# Designing a nanobody against a gamma-butyrobetaine hydroxylase-like domain

The target is a gamma-butyrobetaine hydroxylase-like N-terminal domain-containing protein from Planctomycetia.

Target sequence: MDAPKSIEASRDDRELRITWNDGHQSAYGFKYLREQCQCAQCVDEITGELLLDPDSVPTDIQINDAKLVGNYALKIIWSNGHDTGLYTWIRLRELCHSSTGQQPPTGTDD

Starting nanobody, numbered sequentially along the chain: QVKLEESGGGLVQAGGSLRLSCAASGRTSSIDEVGWFRQTPGKERELVAAIEMSDGDTHYADSVKGRFTISRDNAKSTVYLQMNSLKPEDTAVYYCAALNRRPLSLYWGPGTQVTVSS

Every structure and every effect on binding described here is a computational prediction, not a measurement.

## Round 1: L99H

The binder bearing L99H is predicted to underperform the starting design. L99, in the binder's CDR3, rests against target A66 and K67. With histidine there, the model finds no reliable binding arrangement. A polar ring may be a poor substitute for leucine's aliphatic surface. L99 stays.

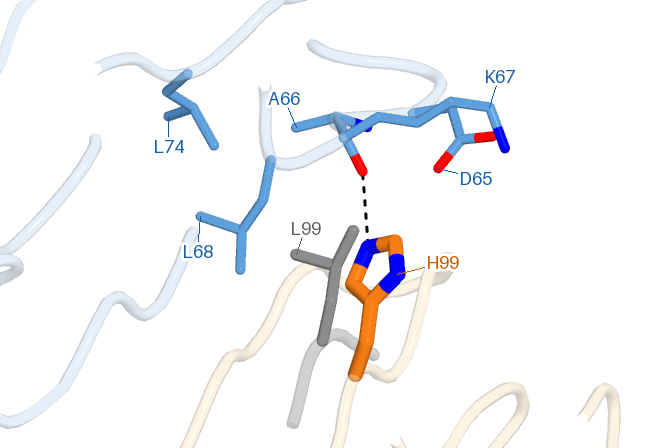
L99H near target A66, K67 and L68, with the old side chain in gray, the new one in orange and target residues in blue. Each close-up shows one of several predicted models, with close polar atoms joined by dashes; the discussion ignores those that don't recur across predictions.

## Round 2: E33H/R101M

Swapping in E33H/R101M is expected to leave the nanobody a weaker binder. E33 in CDR1 lies against target L68 and hydrogen-bonds to its backbone. R101 in CDR3 forms a salt bridge with target D65 and bonds to the A66 backbone, though it sits near the like-charged K67. The variant cannot be placed confidently, and the two effects cannot be separated. Neither change is kept.

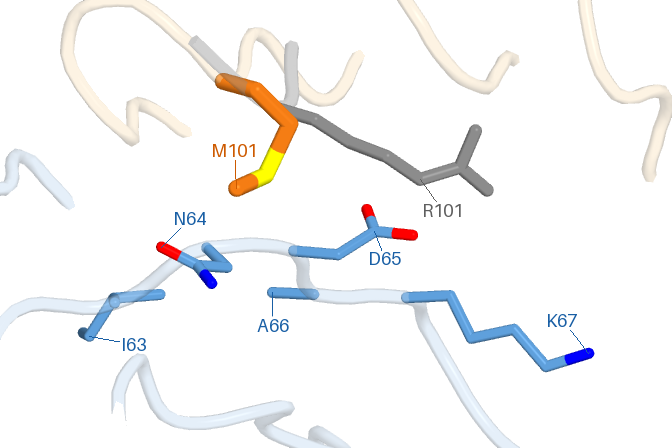
R101M beside target N64, D65, A66 and K67.

## Round 3: G35Y/R101M

Note: G35Y/R101M is expected to strengthen the complex. G35 in CDR1 only grazes target L68, whereas tyrosine lies against it and hydrogen-bonds to its backbone. M101 gives up arginine's polar bonds and its clash of charge with target K67, resting against D65 instead.

The binder shifts, and its E33 leaves target L68, so Y35 effectively inherits that job. Both changes carry forward, with the credit shared for now.

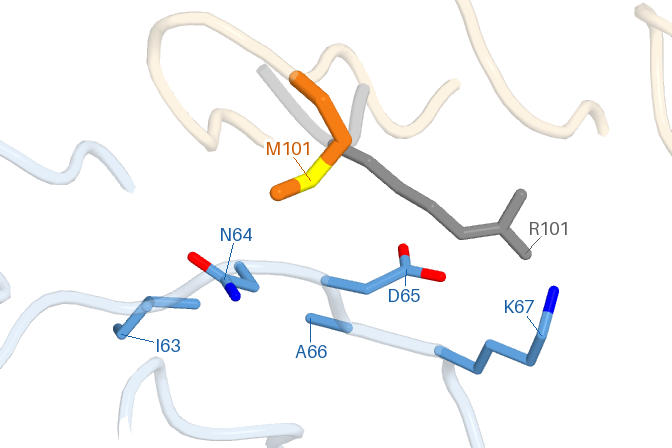
R101M with target residues I63 through K67.

## Round 4: E33H

For E33H, the model expects binding to rise sharply. In the shifted complex, binder E33 forms a salt bridge with target K67. Histidine instead lies against K67 and hydrogen-bonds to target D65 and the A66 backbone. Binder E52 also loses its bridge to K67, but a neutral hydrogen-bonding ring plausibly suits the neighborhood of acidic D65 better than glutamate does.

E33H is kept. This design differs from the round 2 variant only by G35Y, which shows how much that tyrosine matters in this setting.

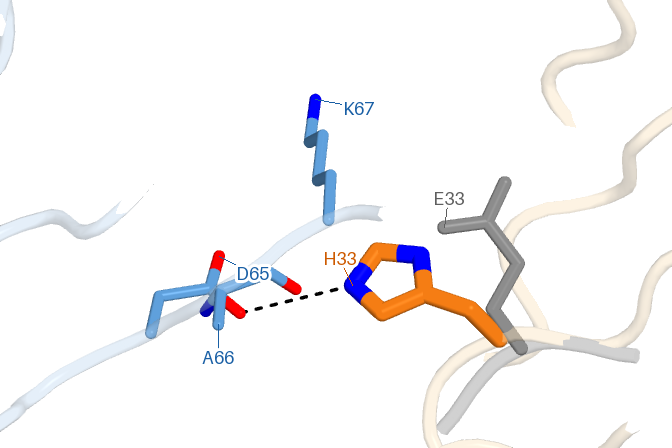
E33H beside target D65, A66 and K67.

## Round 5: L106K

With L106K, the modelled complex seems much more loosely bound. L106 in CDR3 pairs backbone to backbone with target strand residue I7 and leans its side chain against it. Lysine yields no dependable placement, probably because it brings a charge to a hydrophobic patch. L106 stays.

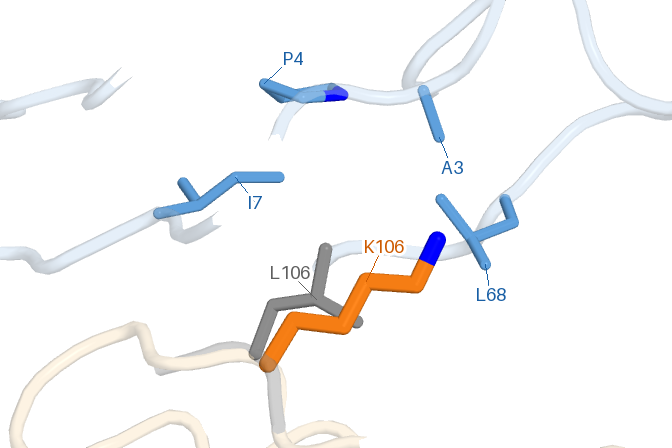
L106K among target A3, P4, I7 and L68.

## Round 6: L99A/S105D

The L99A/S105D variant is predicted to bind far less avidly than the best design so far. Alanine removes most of the side chain that meets target A66 and K67. S105 in CDR3 only brushes target I7 and E8, and aspartate could repel the latter. No trustworthy complex emerges, and either change could be responsible. Both are dropped.

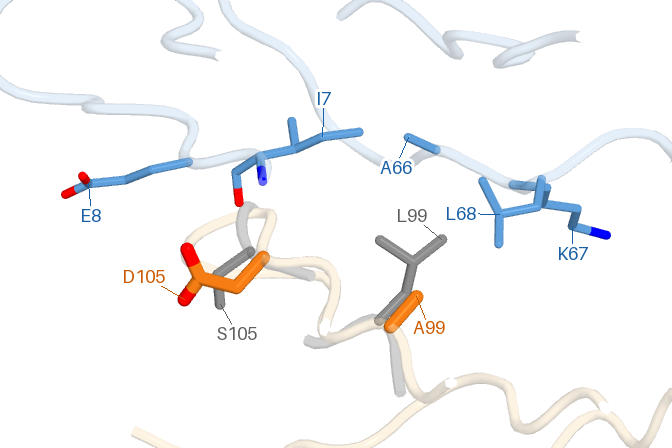
L99A/S105D with target I7, E8, A66, K67 and L68.

## Round 7: E52K/L106S

The binder bearing E52K/L106S is predicted to fall far short of the best design so far. E52 in CDR2 sits near the like-charged target D65, and lysine removes that repulsion without finding a lasting partner. S106 keeps the backbone pairing with target I7 and adds a hydrogen bond to that backbone, but loses leucine's nonpolar contact. The added bond apparently cannot make up for what the pair gives away, and neither change is kept.

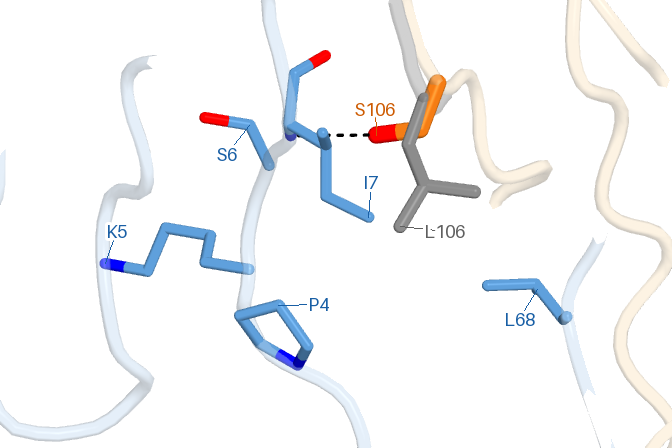
L106S near target P4, S6, I7 and L68.

## Round 8: L99Y

Swapping in L99Y is expected to make the nanobody a much weaker binder. Leucine's contact with target A66 and K67 gives way to a complex the model cannot settle. Together with histidine in round 1, this suggests that a rigid ring fits poorly here. L99 stays.

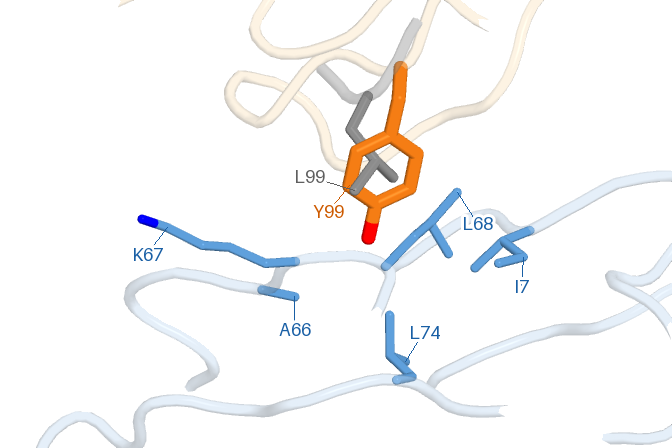
L99Y among target I7, A66, K67, L68 and L74.

## Round 9: L99M

Note: L99M is expected to strengthen the complex. Methionine preserves the contacts with target A66 and K67 and also reaches L68. Its unbranched, flexible chain can probably follow this strand where rings cannot, while supplying the nonpolar surface that alanine lacks. M99 joins the best design so far.

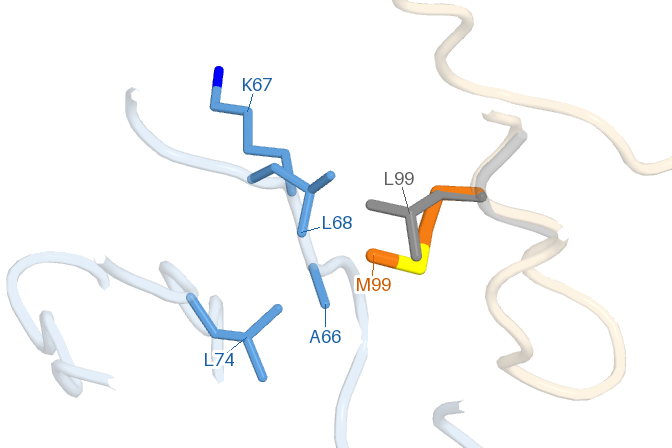
L99M beside target A66, K67, L68 and L74.

## Round 10: Y35D

For Y35D, the model expects binding to fall steeply. Binder Y35 both covers target L68 and hydrogen-bonds to its backbone. Aspartate is short and charged, probably ill-suited to either task, and the binder no longer docks convincingly. Y35 stays.

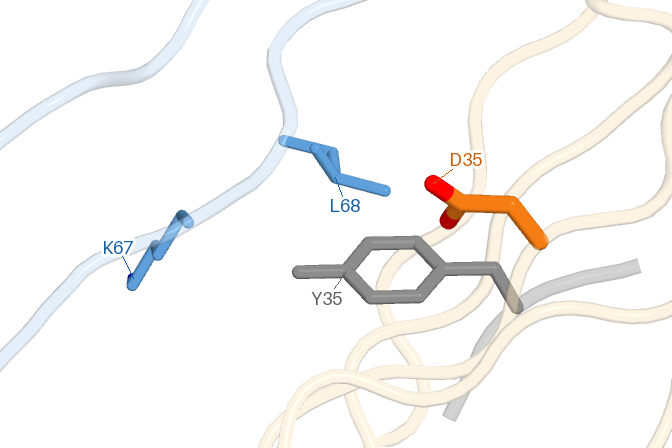
Y35D near target K67 and L68.

## Round 11: Y35V

With Y35V, the modelled complex seems far more loosely bound, and its geometry becomes uncertain. Valine is nonpolar, like target L68, but it has neither tyrosine's reach nor its hydroxyl. Hydrophobic character alone appears insufficient, and the change is discarded.

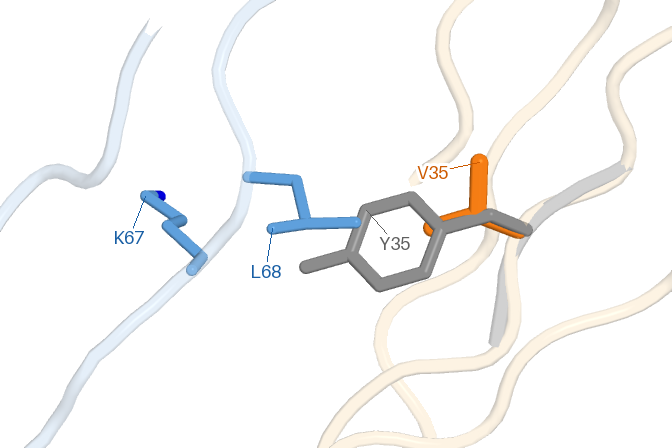
Y35V laid onto the earlier design's pose, near target K67 and L68.

## Round 12: S105A/L106F

The S105A/L106F variant is predicted to bind more avidly than the best design so far. A105, like serine, makes only glancing contact with target I7 and E8. F106 retains the backbone pairing and side-chain contact with target I7 and extends to L68. Elsewhere, binder L104 gains contact with target L16, and binder W108 with target K5.

A larger hydrophobic group spanning two target strands is a plausible explanation, although neither change is tested alone. Both carry forward.

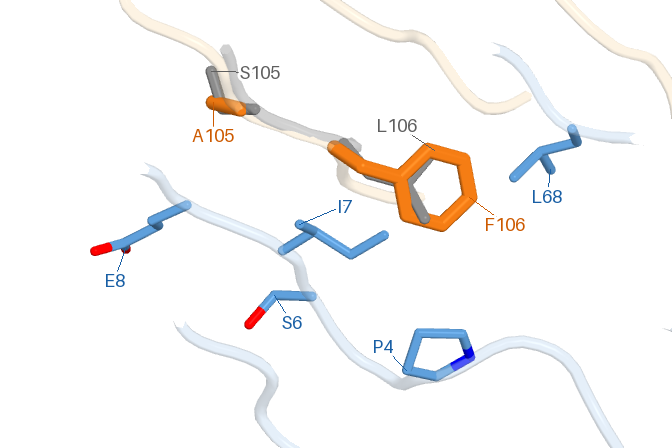
S105A/L106F with target P4, S6, I7, E8 and L68.

## Round 13: E52Y/F106D

The binder bearing E52Y/F106D is predicted to underperform the best design so far by a wide margin. In that design, binder E52 again forms a salt bridge with target K67, whereas tyrosine merely rests against the lysine. D106 keeps the pairing with target I7, adds a bond to its backbone and touches S6, but loses L68. Both the broken bridge and the charge beside hydrophobic I7 may hurt. Neither change is kept.

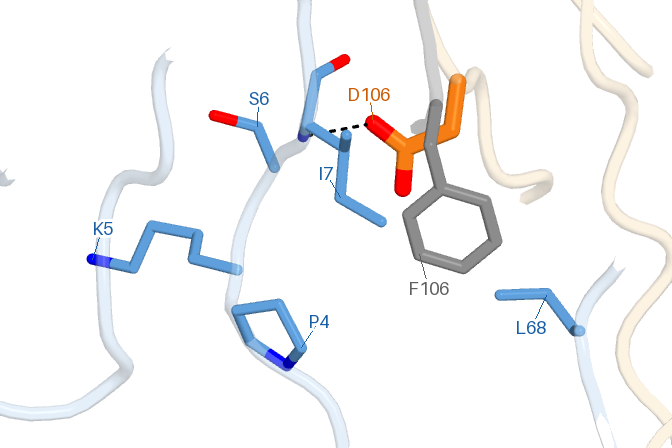
F106D near target P4, S6, I7 and L68.

## Round 14: Y35L/L104F

Swapping in Y35L/L104F is expected to leave a much weaker binder. Leucine at binder position 35 cannot make tyrosine's hydrogen bond to target L68. L104 in CDR3 pairs with the backbone of target A9 and nestles among E8, A9, L16 and I63, where phenylalanine may be too bulky. The model offers no credible complex, and the blame cannot be divided. Both changes are dropped.

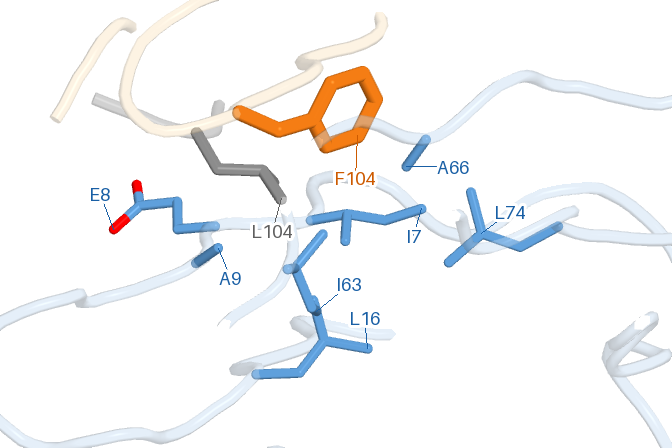
L104F among target E8, A9, L16 and I63.

## Round 15: Y35F

Note: Y35F is expected to weaken the complex greatly. Phenylalanine keeps the ring and lacks only the hydroxyl, yet the binder loses its well-defined placement. This is the cleanest evidence that the hydrogen bond to the backbone of target L68 is central to tyrosine's role. Y35 stays.

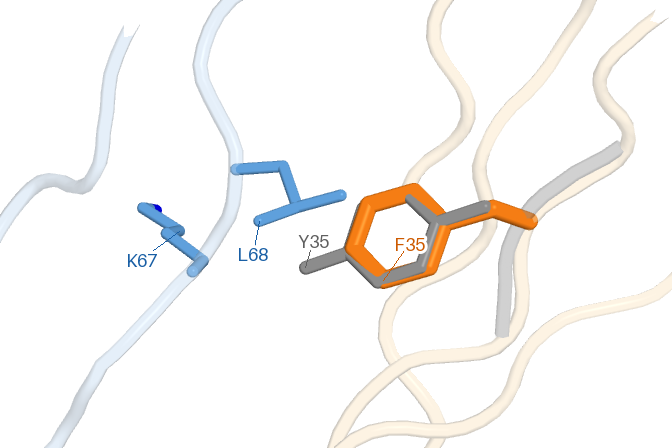
Y35F laid onto the earlier design's pose, beside target K67 and L68.

## Round 16: Y107E

For Y107E, the model expects binding to fall. Neither side chain at this CDR3 position holds a persistent contact with the target, so direct contacts do not explain the result. The effect may be indirect: binder M101 loses touch with target A66, and binder D32 comes near the like-charged target D65. Y107 stays.

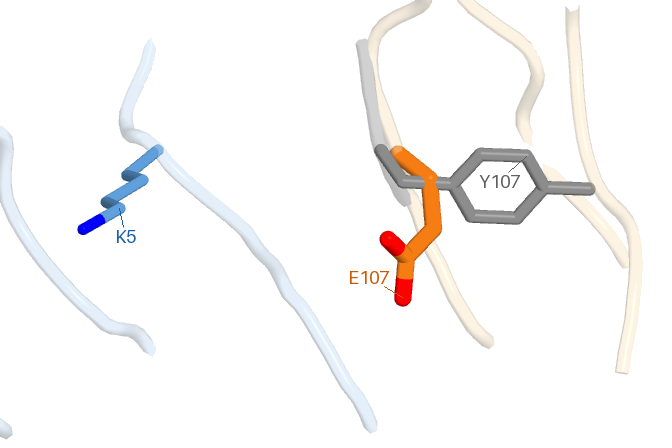
Y107E near target K5.

## Round 17: Y35M

With Y35M, the predicted complex seems much more loosely bound and has no settled arrangement. Methionine is long and adaptable but cannot donate a hydrogen bond to the backbone of target L68. The flexibility that seems useful at binder position 99 is apparently no substitute here, so Y35 stays.

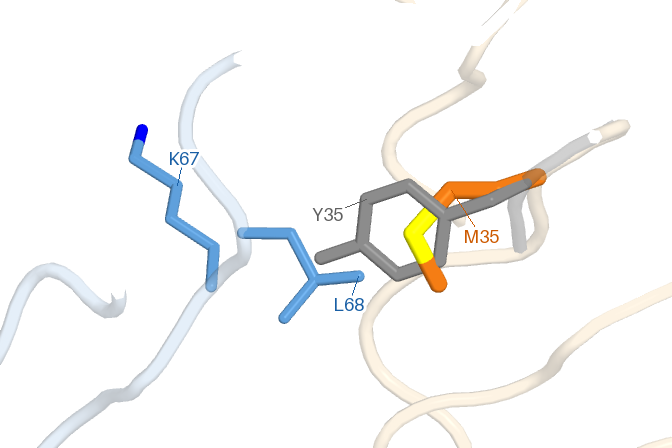
Y35M laid onto the earlier design's pose, next to target K67 and L68.

## Round 18: L104Y

The L104Y variant is expected to bind far less avidly than the best design so far. Leucine sits among target E8, A9, L16 and I63, while tyrosine leaves the model unsure where the binder belongs. In line with round 14, the pocket may be too tight for an aromatic ring, and crowding could disturb the backbone pairing with A9. L104 stays.

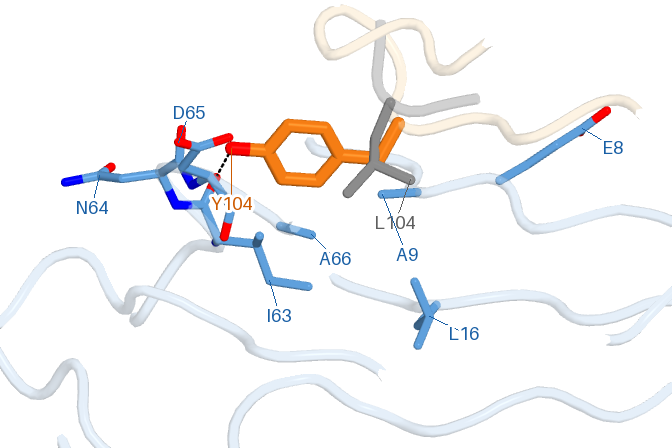
L104Y among target E8, A9, L16, I63 and A66.

## Round 19: E52F/F106M

The binder bearing E52F/F106M is predicted to underperform the best design so far. F52 rests against target K67 in place of the salt bridge. M106 preserves the backbone pairing with target I7 and touches P4, S6, I7 and L68. The loss is milder than in rounds 7 and 13, consistent with a preference for hydrophobic residues at binder position 106, though the accompanying change differs each time. Neither change is kept.

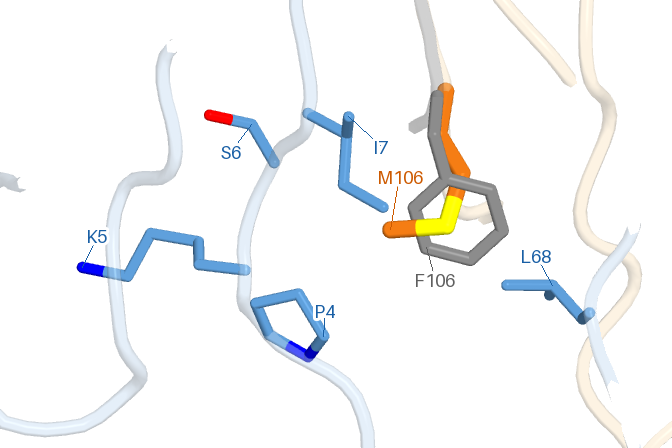
F106M near target P4, S6, I7 and L68.

## What this target wants from a binder

The best design overall comes from round 12. It carries E33H/G35Y/L99M/R101M/S105A/L106F and is predicted, with a confidently modelled interface, to bind far better than the start.

Final sequence: QVKLEESGGGLVQAGGSLRLSCAASGRTSSIDHVYWFRQTPGKERELVAAIEMSDGDTHYADSVKGRFTISRDNAKSTVYLQMNSLKPEDTAVYYCAAMNMRPLAFYWGPGTQVTVSS

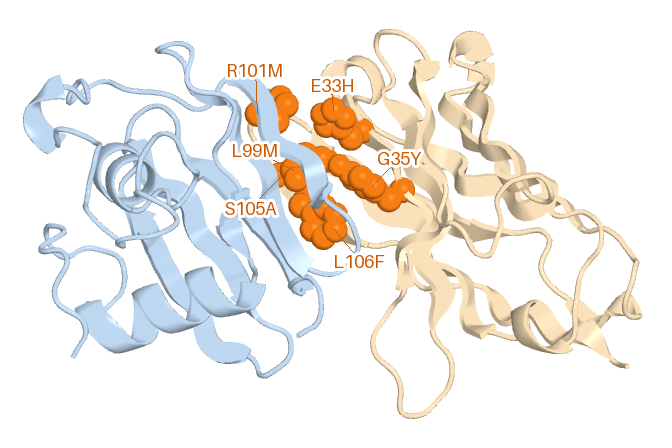
The final complex, with the target in pale blue, the binder in pale orange and side chains that differ from the start as orange spheres.

Along the target strand from D65 to L68, the predictions favor tyrosine at binder position 35, covering L68 and bonding to its backbone. Every replacement tried, even phenylalanine, is strongly disfavored. With that tyrosine present, they favor histidine at 33, bonding to target D65 and lying against K67. Methionine is preferred at 99, against target A66, and is accommodated at 101, against D65 and A66. Binder E52 offers target K67 a salt bridge, although its value is never isolated.

Along the target strand from I7 to A9, the predictions favor backbone pairing with CDR3, supported by fitted hydrophobic side chains: leucine at binder position 104, toward target L16 and I63, and a large nonpolar residue such as phenylalanine at 106, spanning target I7 and L68. The binder's framework completes the surface, with F37 at target L68, L47 at G70 and N71, and E44, R45 and W108 along the target's N-terminus, though none of these is varied.

The predictions argue against rings at binder positions 99 and 104, charged or small polar residues at 106, and glutamate at 107. Above all, they favor keeping the hydroxyl of binder Y35.